# Substitutions in a minibinder against BlaI

The binder covers a patch of the bacterial transcriptional regulator BlaI made up of two helices and the strands and loops beside them. This surface mixes charged side chains with threonines and with aliphatic and aromatic groups.

Target sequence: MARPNSVYPTELELQILKVLWAAEPMTVREVRETLAAGGRGLAHTTVITMLGTMVEKGQVEKLDPVQGKAFRFAPLIGREDVSKGMLGDLVDRVFDGSAEAVMLSLFDVADLDEDELKSLRKLLNKKMREARS

Starting minibinder, 87 residues: MSIKEQVRKVAREEYLELKRKIEEEGITDEDELAIVFEEFVMELRKKLPPEAAALRYMAEAIIGEGVFSGELDEAWEEFERRLEAAQ

Folding the sequences together gives this model.
């Protein structure tokens, strides 16, 4: 079954998801204030319509107020789901399904220090053990 | 009915309900305004077909600015002007 493209967020949708992943469910005001603090000043209407669209796409859920009158919004898709979707698309469309080619490209663009390389070696060794089982 | 006529009719109806709530209930709080405006957005999305999306977004943007600036009459006039010019 083909995965619909609705879980592949736009840049602005990703910024909103990042805000929602970092906190308890938020009102429109809280989302707007948090984006503005990070340098992205948006009108109320923009945030409301974006969250509405994200609800329609299944990226966010709208929750009834706990106290007061304002609805709150929580993410329905996780950071891992988004990361896997975006990476999978890159692997398929640019690297013709080669995860190795993607990894090699990441080494070219990432400035990994020794500790990061040691962590990757441990992860690789773990994956090799899992593949044997 | 043309897409333009459908948008004008539905948006006018929902704008008047939005305006009535804000004025009769004396809503000035931003969180309460957001709730009422969200209802406006939901009704437009419910009542208008997918073909109307561009005009619906225009209504949402213009009317929404009026909600939060307290200039609803001006917002309706601006939306109607832009809707008339749209093709």
């Amino acid at each position: 079954m083909a995965r619909p493209n609705s879980v592949y967020p736009t840049e602005l949708e990703l910024q909103i998801l990042k805000v929602l992943w970092a906190a308890e469910p938020m009102t429109v005001r809280e989302v707007r204030e948090t984006l503005a603090a990070g340098g992205r000043g948006l009108a109320h209407t923009t945030v409301i319509t974006m969250l509405g669209t994200m609800v329609e796409k299944g990226q966010v859920e709208k929750l009834d107020p706990v106290q007061g009158k304002a609805f709150r919004f929580a993410p329905l898709i996780g950071r891992e789901d988004v990361s896997k979707g975006m990476l999978g698309d890159l692997v398929d469309r640019v690297f013709d399904g080669s995860a190795e080619a993607v990894m090699l490209s990441l080494f070219d663009v990432a400035d990994l220090d020794e500790d990061e390389l040691k962590s990757l070696r441990k992860l690789l060794n773990k994956k090799m053990r899992e593949a044997r089982s | 009915m043309s897409i333009k006529e459908q948008v004008r009719k539905v948006a006018r109806e929902e704008y008047l309900e939005l305006k009535r709530k804000i004025e009769e209930e004396g809503i000035t709080d931003e969180d309460e305004l957001a709730i009422v405006f969200e209802e406006f957005v939901m009704e437009l999305r419910k009542k208008l077909p997918p073909e109307a999306a561009a005009l619906r977004y225009m209504a949402e943007a213009i009317i929404g600015e009026g909600v939060f600036s307290g200039e609803l009459d001006e917002a309706w006039e601006e939306f109607e002007r832009r809707l008339e010019a749209a093709q």

The binder meets this surface with its second and third helices. Each round makes one substitution in the parent sequence, meaning the best design so far, and is judged against it. All structures and binding effects here are computed estimates that only experiments could confirm.

## p.Phe68Thr

What happens when threonine replaces Phe68 in the binder's third helix?

The substitution is predicted to be neutral, and the parent sequence stays. Phenylalanine rests against target His44, Thr45 and Ile48, whereas threonine hydrogen-bonds to Thr45. That bond, with changes elsewhere such as a salt bridge from binder Glu30 to target Arg32, may offset the lost packing.

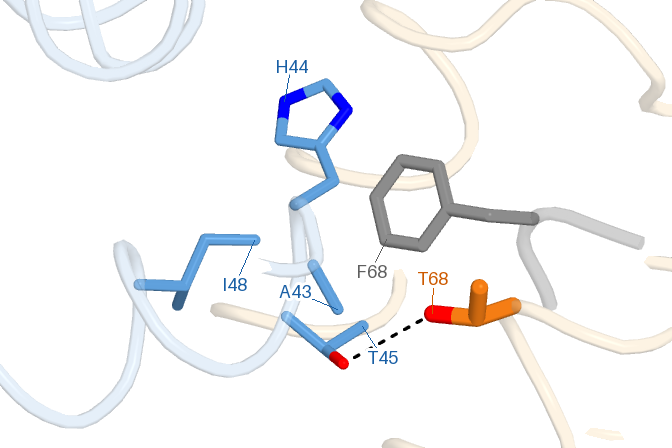
Binder p.Phe68Thr, with the old side chain gray, the new one orange, and target Ala43, His44, Thr45 and Ile48 blue. Dashes in these pictures mark polar contacts in a single prediction; a bond that most other predictions lack is treated as absent in the text.

## p.Asp31Ile

How does isoleucine fare in place of Asp31 in the binder's second helix?

It underperforms badly in silico and is dropped. Aspartate forms a salt bridge with target Arg29 and touches target Ala70. Isoleucine cannot pair with a positive charge, which may be why the variant has no reliably modelled binding position.

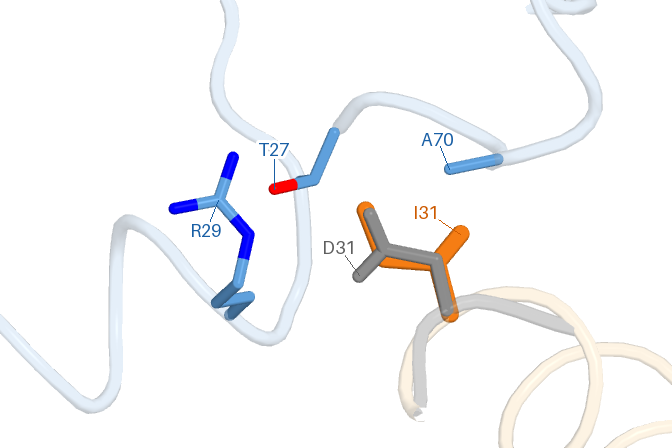
Binder p.Asp31Ile beside target Thr27, Arg29 and Ala70.

## p.Glu65Arg

What does reversing the charge at Glu65, in the binder's third helix, do?

The reversal is predicted to be tolerated, without displacing the parent sequence. Both side chains only graze target Thr45, so charge seems to matter little here.

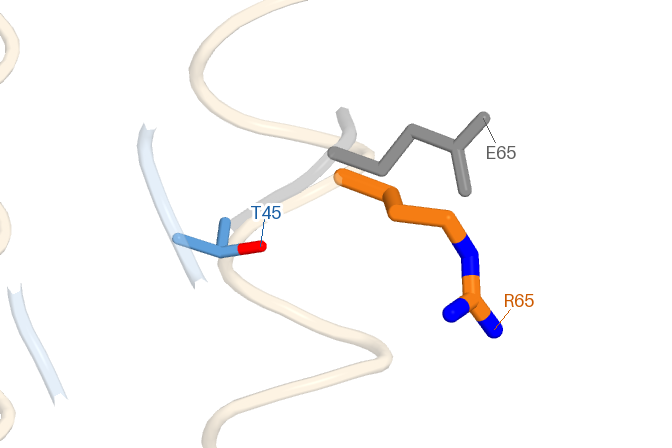
Binder p.Glu65Arg near target Thr45.

## p.Gly64Ile

What follows when the binder's neighbouring Gly64 becomes isoleucine?

This is predicted to be severely damaging and is discarded. Glycine makes only glancing contact with target Thr45, and the variant cannot be placed with confidence. The absence of a side chain may be what lets the third helix approach the target.

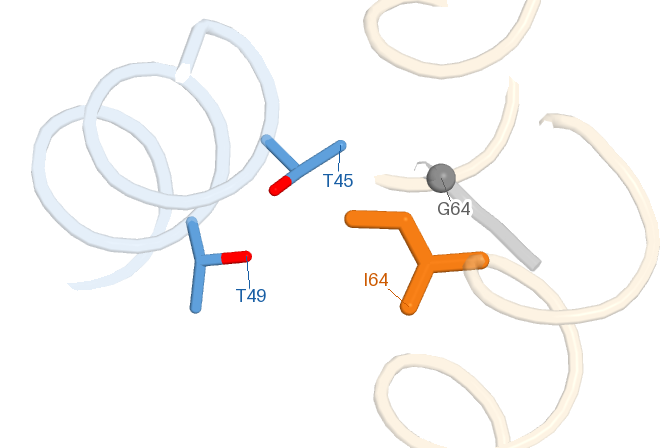
Binder p.Gly64Ile with target Thr45 and Thr49.

## p.Glu30Ser

How does the binder respond to serine at Glu30, early in its second helix?

The predicted effect is neutral, so glutamate stays. Either residue merely brushes target His44, apparently leaving little to lose when the side chain is shortened and its charge removed.

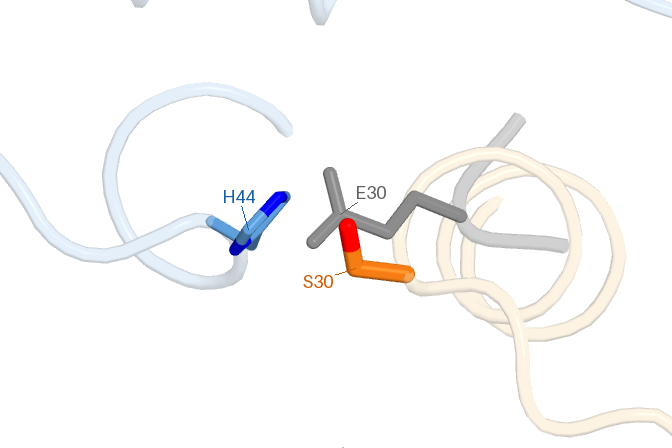
Binder p.Glu30Ser next to target His44.

## p.Ala34Tyr

What comes of exchanging Ala34, in the binder's second helix, for tyrosine?

The variant underperforms in silico and is set aside. Alanine lies just within reach of target Ile48. A large phenolic ring may not fit the space available, though there is no dependable model of the new complex to confirm this.

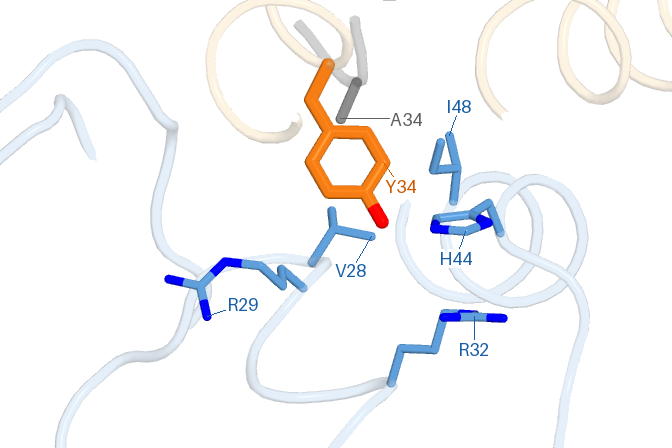
Binder p.Ala34Tyr among target Val28, Arg29, Arg32, His44 and Ile48.

## p.Asp31Leu

How does leucine compare with the binder's Asp31?

It is predicted to be strongly deleterious and is not kept. Leucine resembles aspartate in shape but cannot form its salt bridge to target Arg29, and no convincing complex emerges. Shape alone seems insufficient.

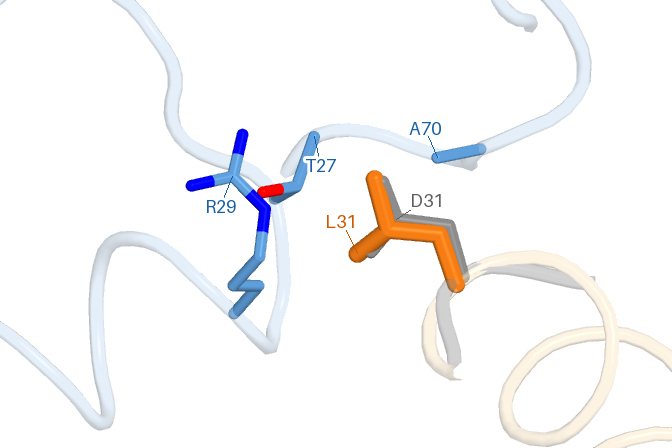
Binder p.Asp31Leu with target Thr27, Arg29 and Ala70.

## p.Ile35Gly

What is the effect of removing the Ile35 side chain from the binder's second helix?

The loss is predicted to be tolerated, and the parent sequence stands. Isoleucine lies against the target loop at Lys69, Ala70 and Phe71, while glycine scarcely reaches it. New contacts may compensate: binder Glu30 meets target Arg29, and binder Arg45 hydrogen-bonds to the backbone of target Gly52.

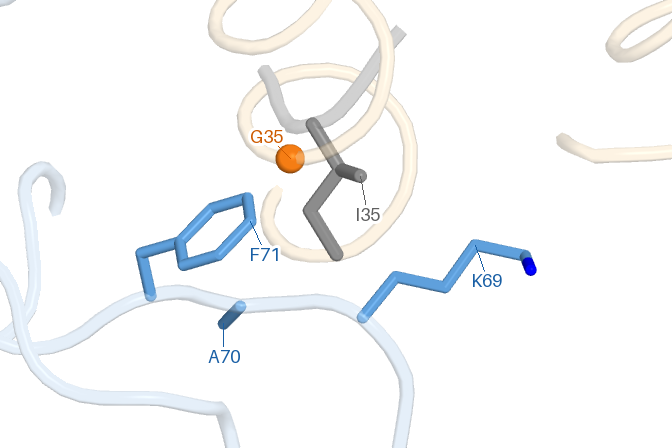
Binder p.Ile35Gly facing target Lys69, Ala70 and Phe71.

## p.Phe68Trp

Does it matter if the binder's Phe68 grows into tryptophan?

The larger ring is predicted to be neutral and is not adopted. It keeps the packing against target His44, Thr45 and Ile48 and adds a hydrogen bond to His44. The contacts do not explain why that bond brings no gain.

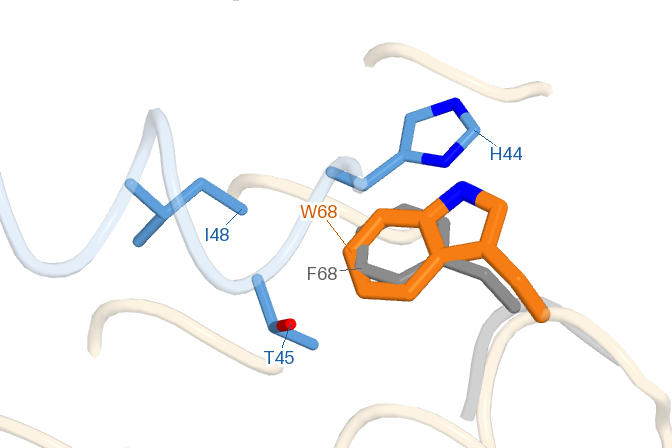
Binder p.Phe68Trp alongside target His44, Thr45 and Ile48.

## p.Asp31Gly

What happens with glycine in place of the binder's Asp31?

The design underperforms by a wide margin in silico, and aspartate stays. Its placement on the target becomes uncertain. Glycine adds no bulk, so the likely cost is the missing salt bridge to target Arg29, perhaps compounded by a less stable helix.

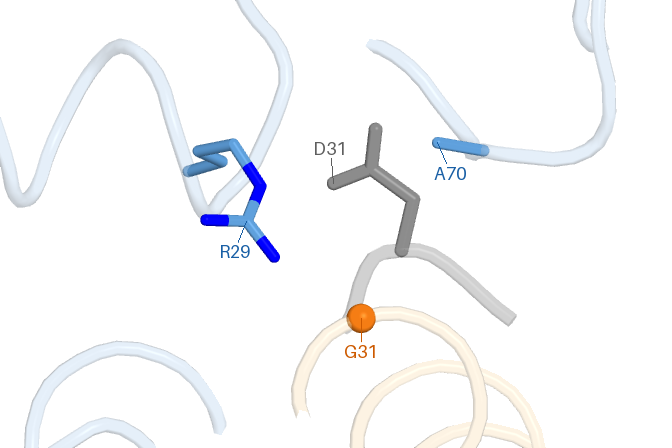
Binder p.Asp31Gly near target Arg29 and Ala70.

## p.Asp31Tyr

How does tyrosine, aromatic with a polar tip, do at the same binder position?

It is predicted to be highly damaging and is rejected. No trustworthy arrangement of the complex is found. A neutral hydroxyl on a bulky ring is probably a poor stand-in for the compact carboxylate that pairs with target Arg29.

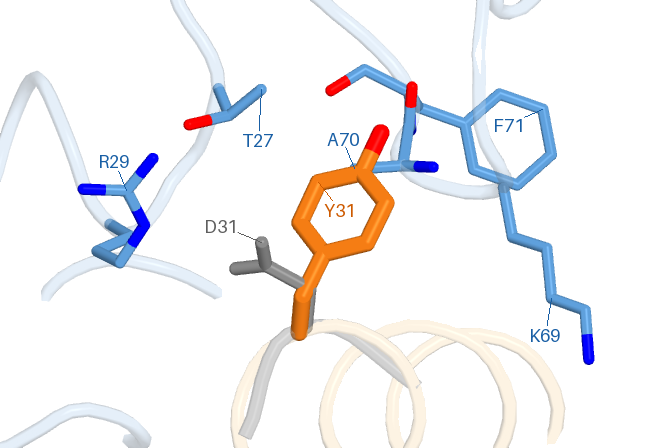
Binder p.Asp31Tyr amid target Thr27, Arg29, Lys69, Ala70 and Phe71.

## p.Gly64Gln

What does a flexible, polar glutamine do in place of the binder's Gly64?

The prediction is strongly deleterious, so glycine remains. Its light touch on target Thr45 gives way to an ill-defined complex. Since glutamine and isoleucine both fare poorly, size is a likelier cause than polarity.

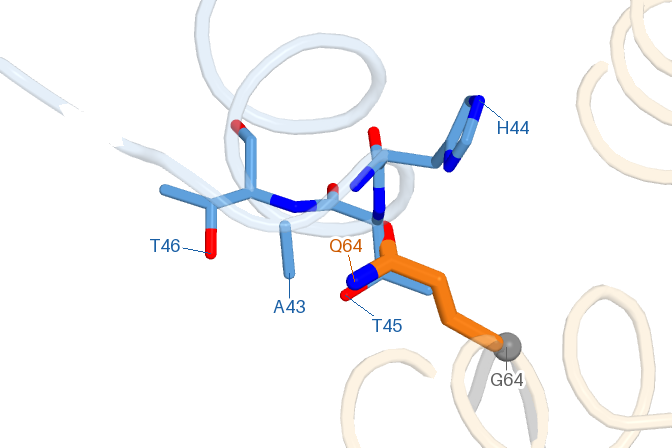
Binder p.Gly64Gln with target Ala43, His44, Thr45 and Thr46.

## p.Ala86Leu

What results from putting leucine at Ala86, near the binder's C terminus?

This substitution is predicted to be neutral and is not carried forward. Neither side chain at this loop position makes lasting contact with the target, which fits the lack of effect.

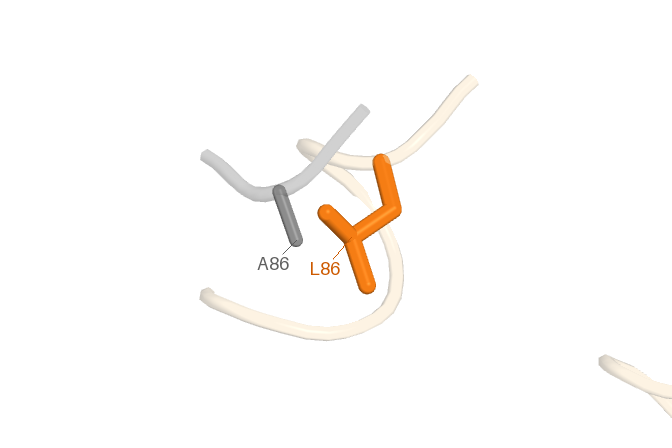
Close-up of binder p.Ala86Leu.

## p.Ile35Arg

How does the binder fare with a long, positively charged arginine at Ile35?

It outperforms the parent sequence in silico and takes its place. Arginine gives up isoleucine's contact with target Ala70, still lies against Lys69 and Phe71, and hydrogen-bonds to the Lys69 backbone. Elsewhere, binder Glu30, Glu39 and Met42 gain contacts with target Arg29, Phe71 and Lys62, respectively. Arginine may suit this loop because its aliphatic stem can pack while its tip reaches a backbone carbonyl.

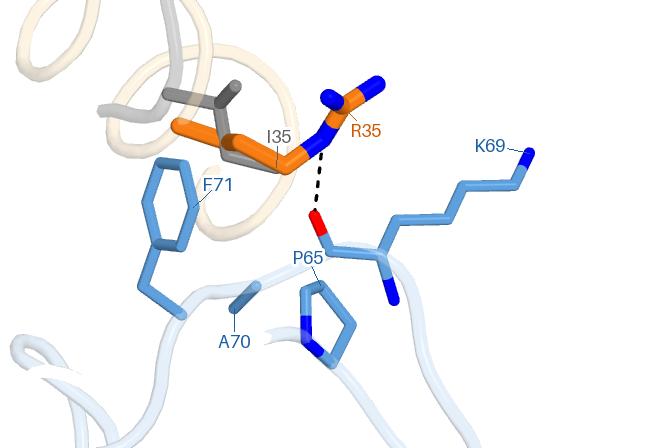
Binder p.Ile35Arg beside target Pro65, Lys69, Ala70 and Phe71.

## p.Phe37Trp

With Arg35 in place, what does tryptophan do at Phe37 of the binder's second helix?

It is predicted to be severely deleterious and is dropped. Phenylalanine sits against target Thr45 and Ile48, whereas the variant has no credible docked position. The double ring may be too large to fit against this target helix.

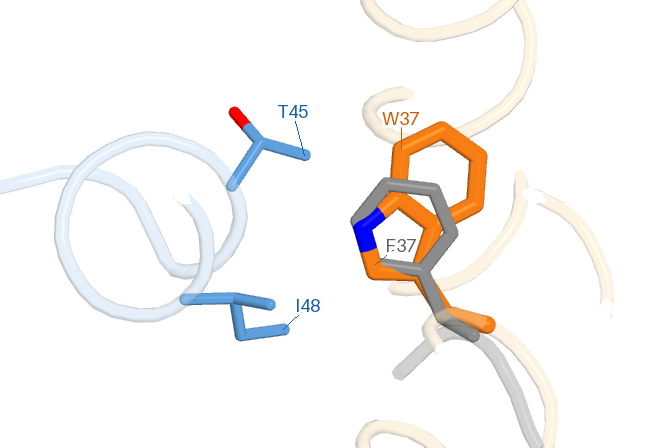
Binder p.Phe37Trp opposite target Thr45 and Ile48.

## p.Asp31Leu in the Arg35 background

How does leucine at binder position 31 behave in the updated parent sequence?

It again underperforms heavily in silico and is discarded. Aspartate here touches target Arg29 and Ala70 and retains its salt bridge, while the leucine variant cannot be positioned reliably. The contacts gained with binder Arg35 apparently do not make that charge pair dispensable.

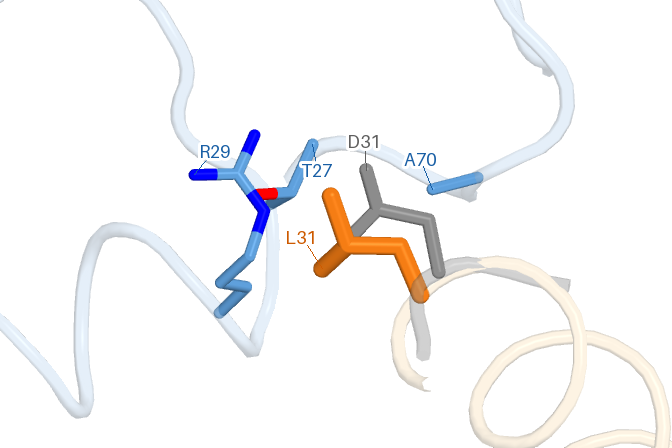
Binder p.Asp31Leu next to target Thr27, Arg29 and Ala70.

## p.Phe68His

What follows when histidine replaces the binder's Phe68?

The change is predicted to be very damaging, and phenylalanine stays. Histidine touches target Ala43 instead of His44, Thr45 and Ile48. The wider interface shifts too: among other changes, binder Arg56 gains a salt bridge to target Glu56, but binder Arg35 loses its hydrogen bond to target Lys69. Threonine is tolerated in the earlier parent sequence, so this rearrangement seems a better explanation than polarity alone.

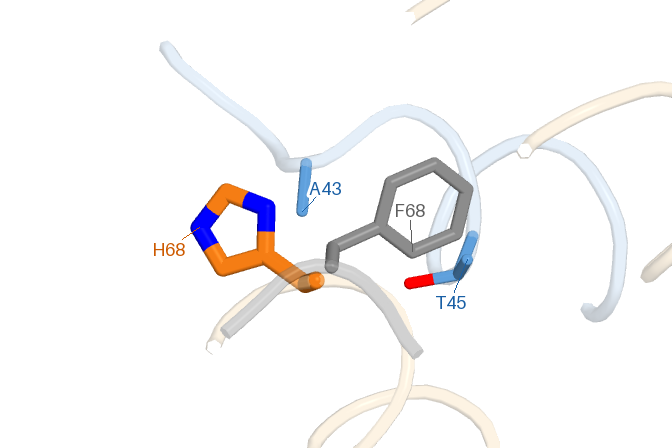
Binder p.Phe68His near target Ala43 and Thr45.

## p.Phe37Val

How does a small, branched valine compare with the binder's Phe37?

Valine is predicted to be advantageous and joins Arg35 in the parent sequence. It keeps the contact with target Ile48 but not Thr45, and binder Met42 parts from target Lys62. Lost contacts do not explain a gain, but the tryptophan result suggests that less bulk lets the helices settle together more easily.

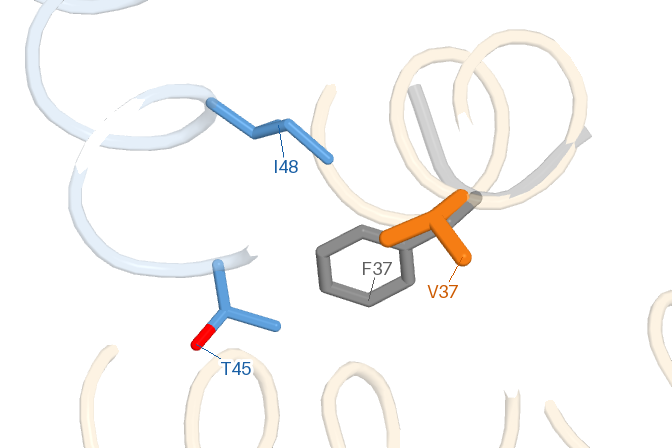
Binder p.Phe37Val with target Thr45 and Ile48.

## p.Glu38Phe

What happens when Glu38, in the binder's second helix, becomes phenylalanine?

The substitution is predicted to be beneficial and is kept. Glutamate pairs with target Lys62 in the starting design, but in the parent sequence it lies among the target's nonpolar Val28, Ile48, Phe71 and Phe73. Phenylalanine contacts target Ile48, Leu51, Gly52, Lys62, Phe71 and Phe73, probably filling this hollow without the cost of burying a charge. Binder Ala34, Val41 and Met42 also pick up contacts with target Val28, Thr49 and Gly52, respectively.

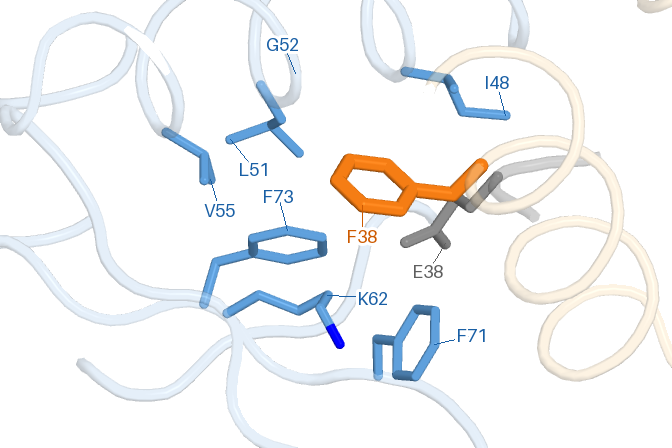
Binder p.Glu38Phe among target Ile48, Leu51, Gly52, Val55, Lys62, Phe71 and Phe73.

## p.Ile35Arg + p.Phe37Val + p.Glu38Phe

The best design overall carries these three substitutions. It far outperforms the starting design in silico, and its interface is modelled with confidence.

Final sequence: MSIKEQVRKVAREEYLELKRKIEEEGITDEDELARVVFEFVMELRKKLPPEAAALRYMAEAIIGEGVFSGELDEAWEEFERRLEAAQ

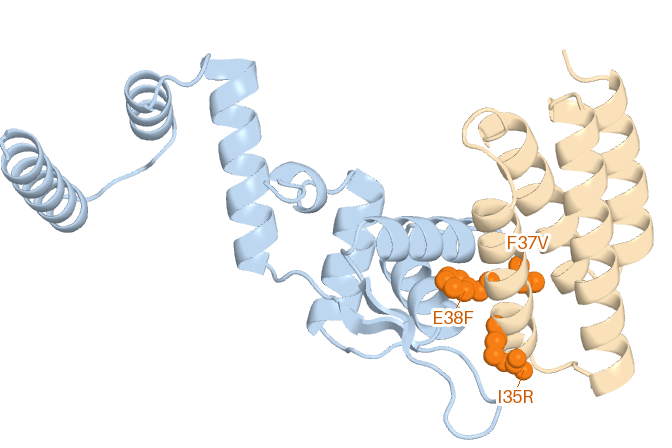
The final complex, with the target pale blue, the binder pale orange and the side chains that differ from the start as orange spheres.

## What BlaI wants from a binder

The predictions favor an interface carried mainly by the binder's second helix. They prefer aspartate at position 31 to pair with target Arg29, arginine at 35 to reach the backbone of target Lys69, a compact valine at 37 against target Ile48, and phenylalanine at 38 in the hollow lined by target Ile48, Leu51, Phe71 and Phe73. Binder Arg45 hydrogen-bonds to target Thr49 and Thr53 and forms a salt bridge with target Glu56 in both the starting and final models, though no round tests it.

On the binder's third helix, the predictions favor glycine at 64, close to target Thr45. Phenylalanine serves at 68, with tryptophan and threonine doing about as well in the starting background. The substitutions tried at binder positions 30, 65 and 86 make little difference.

For predicted binding, the changes to avoid in the binder are removing the negative charge at 31, adding bulk at 34 or 64, and placing tryptophan at 37 or histidine at 68.